Q: The target is the stage 0 sporulation protein A homolog from Youngiibacter, possibly a single domain of it: MKEQTIVIGHSSMSVIEKLRTSLERRGYRIYAFQSIEEVLRTARRVKPDIVIMPLEIGGSSTVATARVLESDFVTSVVFIVDQPEGPFRKTLETMNLYAYITFPMTLDSLYKTVELAVNTSRKILELKLKLLEVEKKLEGRITVEKAKGILMKEENMTEEEAFACLRKMAMDMCLPMEKAAKAVVSHGFRKE

The starting nanobody, numbered sequentially along its chain, is: QVQLVESGGGLVQAGGSLRLSCAASGSNFSRNSFGWYRQAPGKERELVAAITSDGSTKYADSVKGRFTISRDNAKNTVYLQMNSLKPEDTAVYYCNFRSGWSDDPDIVYLEYWGKGTPVTVSS

Structure prediction before any mutation:
């Protein structure tokens, strides 16, 4: 509930331990791994508030993994970057959700940066899930309108009669209105 | 990702010289700090020499005047020239790479270590 969780990926165990020690002292729950595959697997299972990792682990780029985590609404990634200028900027511009950190920094700055990243990640995920819910409702409304159009044209119904028909079909089938409408769109209207 | 490979260790007689090399890959070498540490059997790892990105150096008191750290950014390599070697210099020498250098406990920096190269100085 209040427990904030971070997954760390890095090929260097000394880096992992430095970050773990610093962040655990601040109260974060830390999972840390030296492979991209374990980071991805654990992030999907745990759904941490953020993932912290460099642009490469074990010679393999982490960018594709970060995109997957963002697109699947799992978490946001904070990159550890050695050179904030140059080609990594173009890579960052193609991504929607993350920040980066560069060392050295003060312990206070690390804590503030991580706190902001965690809070921002939670807000963005919340908004994305709400957007998906709205899109799903809109899709359902469109399907209902299509079904009404079919009933109005093929069964010579008024709009109100078509809506009442769909509502009765949904009740008889013990399905949501949208599912009954999908049946009409897919298979047409069936006399009882 | 940063990878460090040390070389140049071995057996040498007291009074002799060795040059250690540490080749770095996977990061911008010129913007970061390097150090050499050593660990003798039964002792803690200790700093021998460090060099910052701007070329500033630090040395342990026990090696001042005998050891010189330098860097070649074009080759992504840091060197430790060890002269007037003593049996007390016998240790495994480790290359260390840092995202910065600070004695301030409130500064967080990342550091990476090589696997080490042994140096033995005989009497």

A: All structures and binding changes here are computed predictions, not measurements.

Q: In the binder's CDR3, Asp106 shares a backbone hydrogen bond with target Leu107, and Tyr109 grazes target Lys18 and Pro104. Does D106K+Y109W weaken binding?

A: No, predicted binding is stronger, and this mutant becomes the baseline. Lys106 keeps the bond, which needs no particular side chain, and Trp109's backbone bonds to target Lys18, though binder Val108 loses target Leu110. Neither edit can be credited alone.

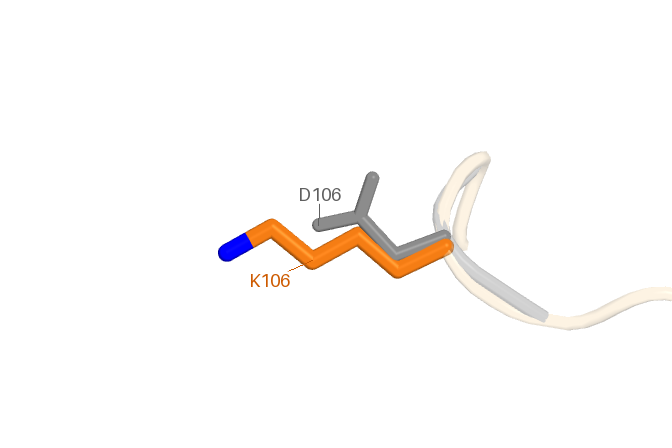
D106K, with no target residue close enough to draw; close-ups show old side chains gray, new ones orange and target residues blue. Each close-up shows one of several predicted models, with close polar atoms joined by dashes; the text goes by what most predictions agree on, which may be fewer bonds.

Q: Also in CDR3, Val108 packs against target Lys18, Phe103 and Leu107, binder Leu110 against target Val15 and Phe103, and Tyr112 against target His10, Ser12 and Val15. Judge V108I+L110F+Y112I: does binding drop?

A: Yes, it is predicted to drop. Ile108 adds target Met105 and Phe110 keeps the leucine's partners, but Ile112 only brushes target Ser12. Losing the tyrosine's broad ring is a plausible cause.

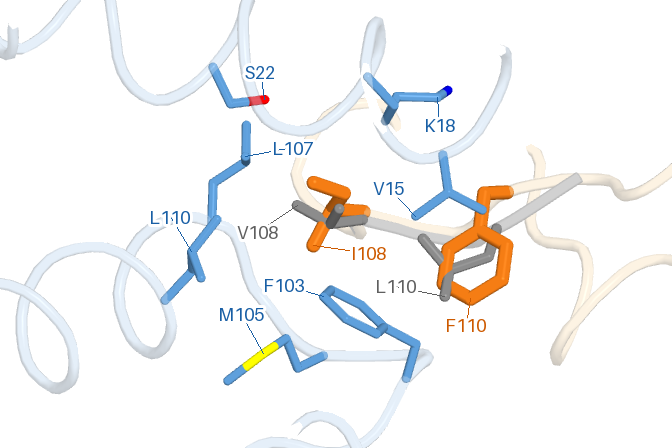
V108I and L110F among target Val15, Lys18, Phe103, Met105 and Leu107.

Q: Binder Trp109 bonds to target Lys18 through its backbone. Would W109G make a stronger or weaker binder?

A: Much weaker, as modelled. Gly109 loses that bond and hardly reaches target Lys18 and Pro104. Glycine's flexibility may unsettle a backbone that a large side chain holds in place.

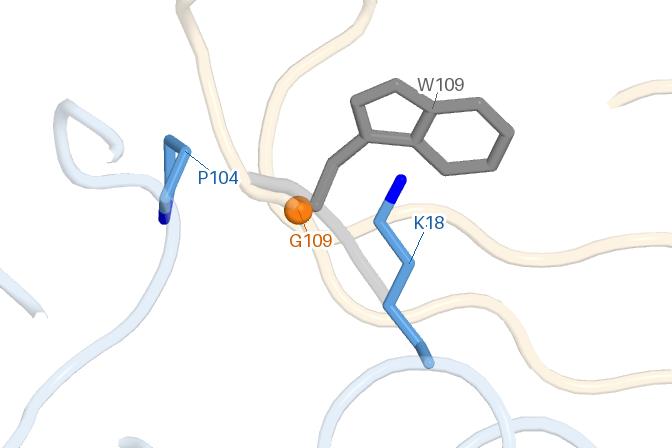
W109G beside target Lys18 and Pro104.

Q: Asn28, in CDR1, grazes target Gln83, while binder Leu110 sits against target Val15 and Phe103. Is N28D+L110W a weaker binder?

A: Yes, far weaker by prediction, with no reliable placement on the target. Tryptophan may be too bulky for that hydrophobic spot, though the new charge at 28 could also matter.

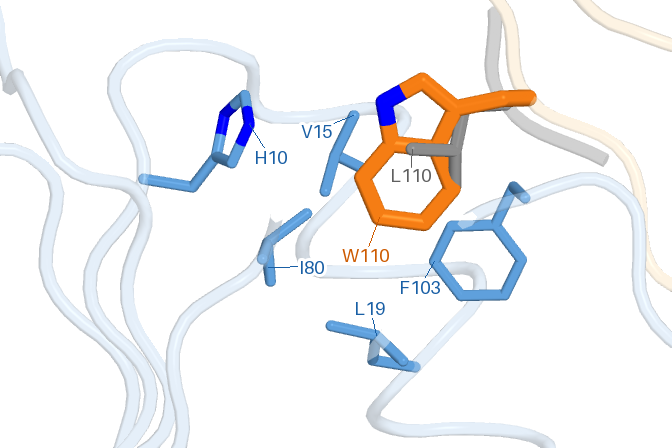
L110W near target His10, Val15, Leu19, Ile80 and Phe103.

Q: Phe29, in CDR1, has no stable contact with the target. Does binding drop with F29N?

A: No, predicted binding climbs, and this is the new baseline. Asn29 has no stable contact either, and binder Tyr112 stops packing against target His10, so the contacts leave the gain unexplained.

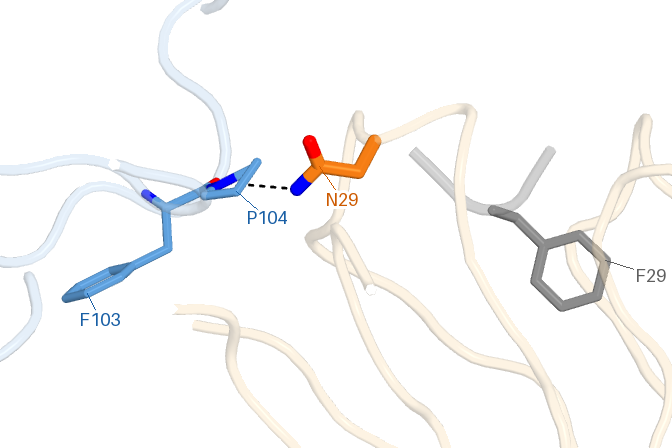
F29N near target Phe103 and Pro104, with the old binder laid onto the new pose.

Q: Besides its packing, binder Val108 pairs backbones with target Met105, and Glu111's backbone bonds to target Ser14. Stronger or weaker with V108I+E111P?

A: Stronger in the prediction, so both edits carry forward. Ile108 adds packing against target Met105 and Leu110, while Pro111 keeps the bond and lies against target Ser14, Val15 and Lys18. Binder Tyr112 regains target His10 as binder Gln1 loses it. A larger hydrophobe and a loop-stiffening proline may both help.

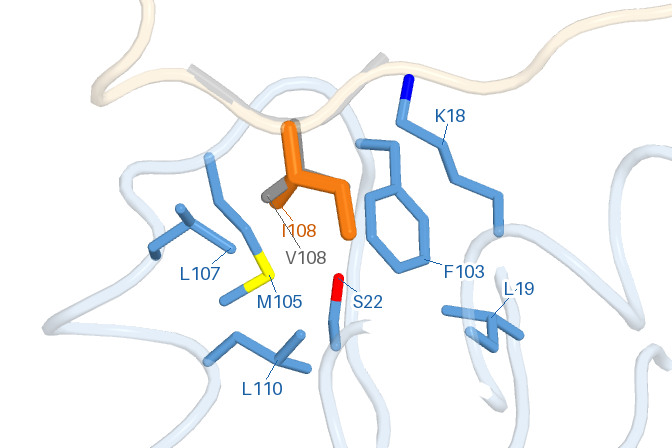
V108I among target Lys18, Phe103, Met105, Leu107 and Leu110.

Q: Ser102, in CDR3, makes no lasting contact, and binder Ile108 touches target Lys18, Phe103, Met105, Leu107 and Leu110. Does S102T+I108L weaken binding?

A: Yes, it is expected to. Thr102 finds no partner, and Leu108 trades packing against target Lys18 and Met105 for Thr106. Binder Ile107 loses target Met105 and binder Pro111 its bond to target Ser14, losses that may outweigh a new bond from binder Asn28 to target Asp82.

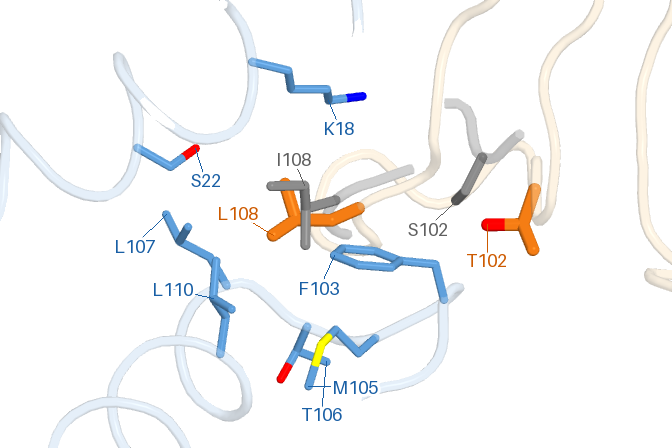
I108L and S102T, with target Lys18, Phe103, Met105, Thr106, Leu107 and Leu110.

Q: Binder Ile108, Leu110 and Pro111 together cover target Phe103, Val15, Lys18 and their neighbors. Judge I108T+L110I+P111F: does binding drop?

A: Yes, predicted binding drops sharply, and no dependable complex emerges. Added polarity, different branching and the loss of proline could each disturb this closely packed stretch.

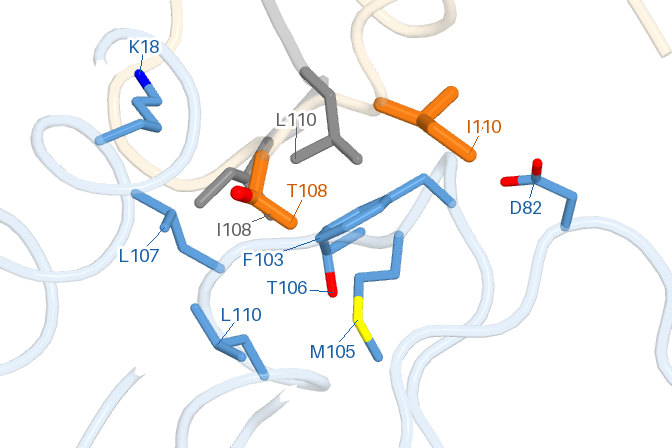
I108T and L110I near target Lys18, Phe103, Met105 and Leu107.

Q: Binder Ile107 rests on target Met105 and Thr106, beside Ile108 on its hydrophobic patch, and Ser102 still lacks a partner. Would S102T+I107E+I108L be stronger or weaker?

A: Stronger, as computed, and it becomes the baseline. Thr102 and Glu107 both meet target Pro104. Leu108 packs against target Phe103, Thr106, Leu107 and Leu110, still pairing backbones with Met105. Binder Gln1 gains target Glu56, Gly58 and Gly59, while binder Lys106 loses its backbone bond. Only I107E separates this from S102T+I108L, so glutamate makes the difference in this setting, perhaps by reseating the loop.

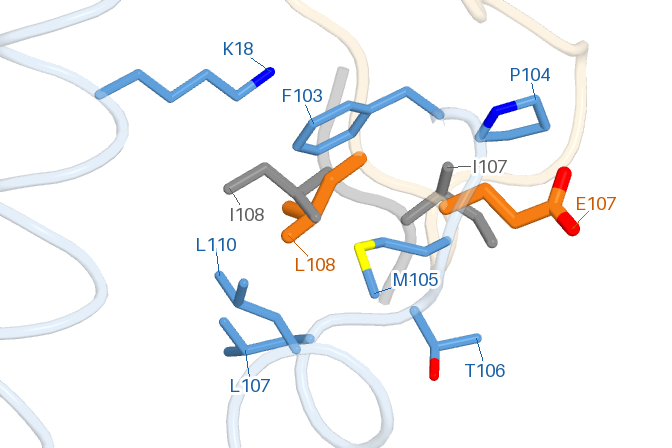
I108L and I107E near target Phe103, Pro104, Met105, Thr106 and Leu107.

Q: Binder Leu108 and Leu110 share target Phe103, and binder Tyr112 now hydrogen-bonds to target His10 and Asp82. Is L108E+L110I+Y112S a weaker binder?

A: Yes, far weaker in the model, with no trustworthy pose. Putting a charge into a hydrophobic patch and removing the tyrosine ring are both likely costs.

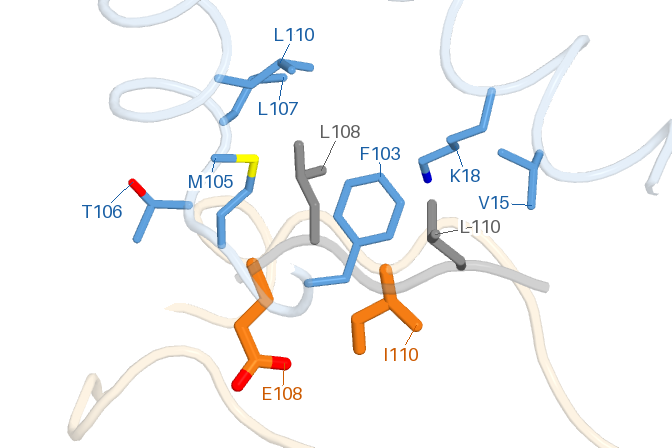
L108E and L110I near target Val15, Lys18, Phe103 and Leu107.

Q: Binder Leu108 touches target Phe103 and two leucines, and Tyr112 lies against target His10, Ser12 and Val15. Does binding drop with L108R+Y112R?

A: Yes, steeply by prediction, and the docking is uncertain. Positive charge probably suits the patch around 108 no better than negative, though Arg112 may share the blame.

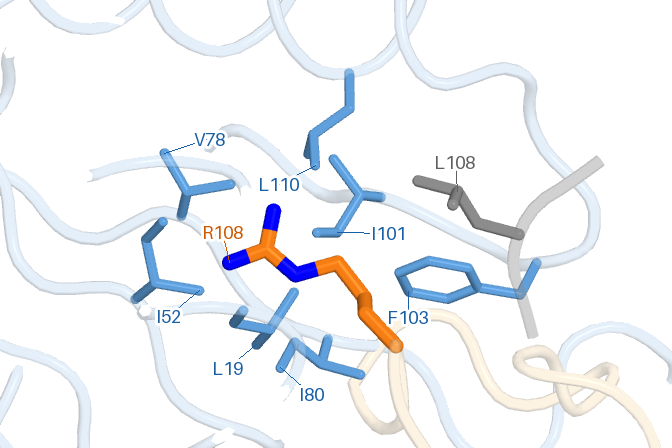
L108R near target Leu19, Ile80, Phe103 and Leu110, with the mutant laid onto the earlier design's pose.

Q: In CDR1, Arg31 packs against target Pro104, and Ser33 has no regular partner. Stronger or weaker with R31S+S33N?

A: Predicted to be much weaker, without a convincing pose. Serine may be too short to replace arginine against the proline, but the effect of Asn33 cannot be separated.

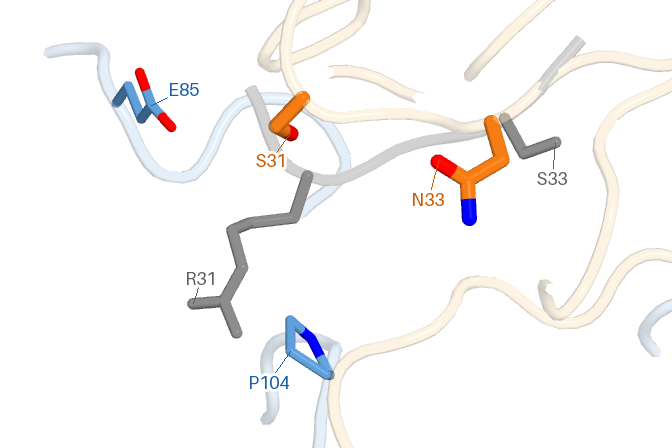
R31S and S33N near target Glu85 and Pro104, with the mutant laid onto the earlier design's pose.

Q: Back to the two binder leucines that meet target Phe103: does L108Y+L110P weaken binding?

A: Yes, greatly in the prediction, and the binder has no clear placement. Tyrosine may crowd the patch, while proline shortens the side chain and constrains the backbone.

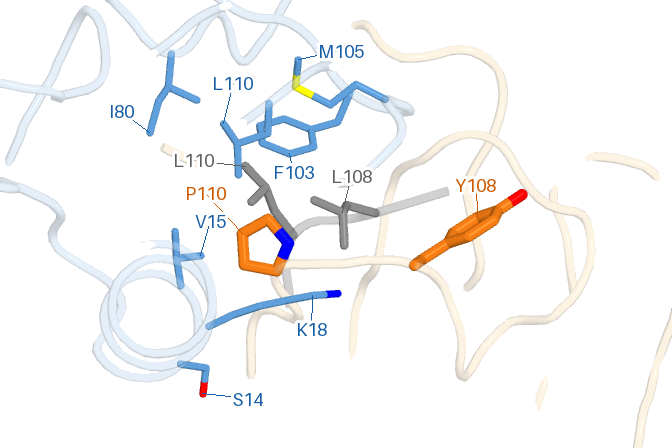
L108Y and L110P near target Val15, Lys18, Phe103 and Met105, with the mutant laid onto the earlier design's pose.

Q: Binder Leu110 contacts target Val15 and Phe103. Judge L110I alone: does binding drop?

A: Yes, computed binding drops heavily, leaving no reliable pose. Isoleucine matches leucine in size but branches nearer the backbone, so shape appears to matter. This edit might also suffice to explain the two earlier mutants containing it.

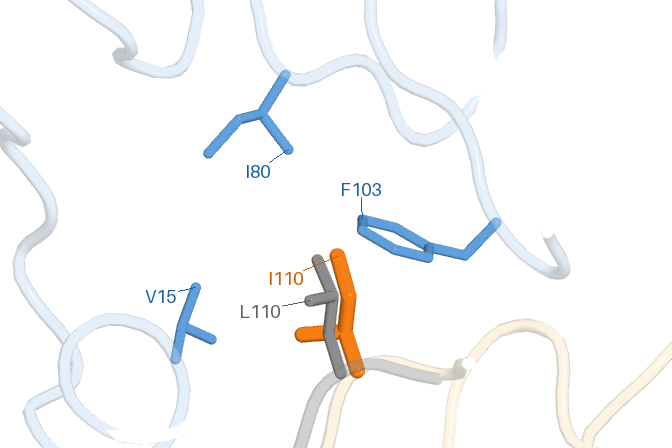
L110I beside target Val15, Ile80 and Phe103.

Q: Binder Asn28 now packs against target Gln83 and Glu85 and bonds to the latter's backbone, while Tyr112 bonds to target His10 and Asp82. Would N28I+Y112H be stronger or weaker?

A: Far weaker, as predicted. Ile28 has only a backbone bond to target Gln83, His112 holds no stable contact, and binder Gln1 loses target Glu56, Gly58 and Gly59. Isoleucine lacks asparagine's bonding amide, and histidine probably lacks tyrosine's reach.

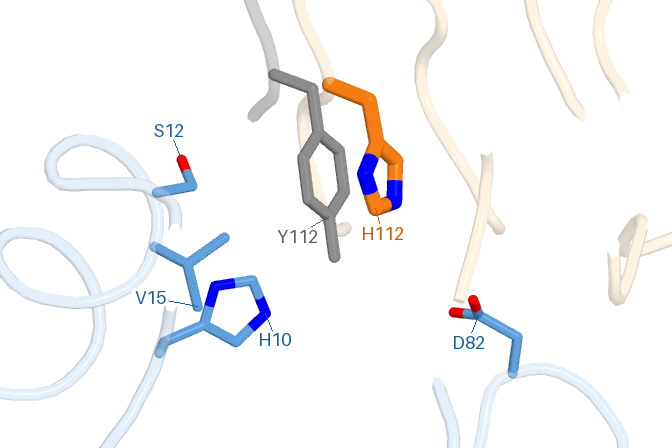
Y112H near target His10, Ser12, Val15 and Asp82.

Q: Gly26, in CDR1, bonds through its backbone to target Gln83, and binder Leu110 still meets target Val15 and Phe103. Is G26S+L110V a weaker binder?

A: Yes, much weaker in the model, with no credible pose. Valine branches like isoleucine and is smaller, so it may fit poorly too, though serine could also strain CDR1.

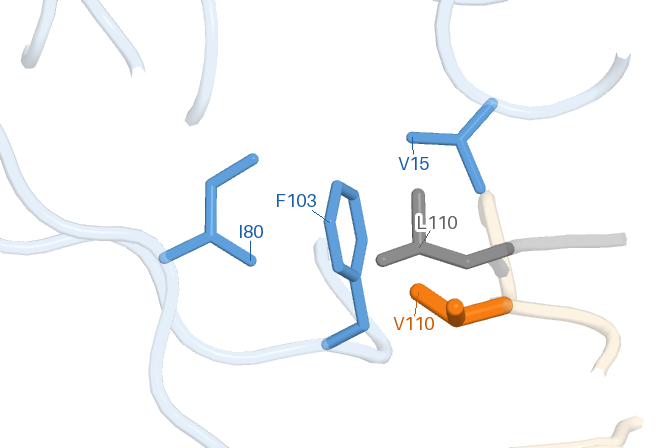
L110V beside target Val15, Ile80 and Phe103.

Q: Which design is best overall?

A: The baseline carrying F29N+S102T+D106K+I107E+V108L+Y109W+E111P. It is predicted to bind far better than the start, with a confidently modelled interface: QVQLVESGGGLVQAGGSLRLSCAASGSNNSRNSFGWYRQAPGKERELVAAITSDGSTKYADSVKGRFTISRDNAKNTVYLQMNSLKPEDTAVYYCNFRSGWTDDPKELWLPYWGKGTPVTVSS

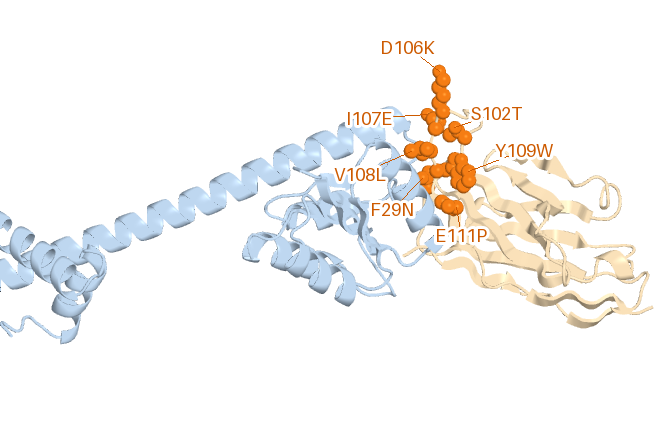
The final complex, with the target pale blue, the binder pale orange and side chains that differ from the start as orange spheres.

Q: What does this target want from a binder?

A: The predictions favor an interface built on binder positions 108 to 112. That means leucine or isoleucine at 108, against target Phe103, Leu107 and Leu110, with backbone pairing to Met105. It continues with an aromatic at 109, leucine at 110 against target Val15 and Phe103, proline at 111 against the target's Ser14 to Lys18 helix, and tyrosine at 112 reaching target His10 and Asp82.

Around that core, they favor binder Glu107 and Arg31 beside target Pro104, Asn28 by target Glu85, and Asn29, which in the final design bonds to target Phe103's backbone.

They argue most clearly against glycine at binder position 109 and isoleucine at 110. Charge at 108, other replacements at 110, and giving up Tyr112 or Arg31 also look unfavorable, though those appear only alongside other edits.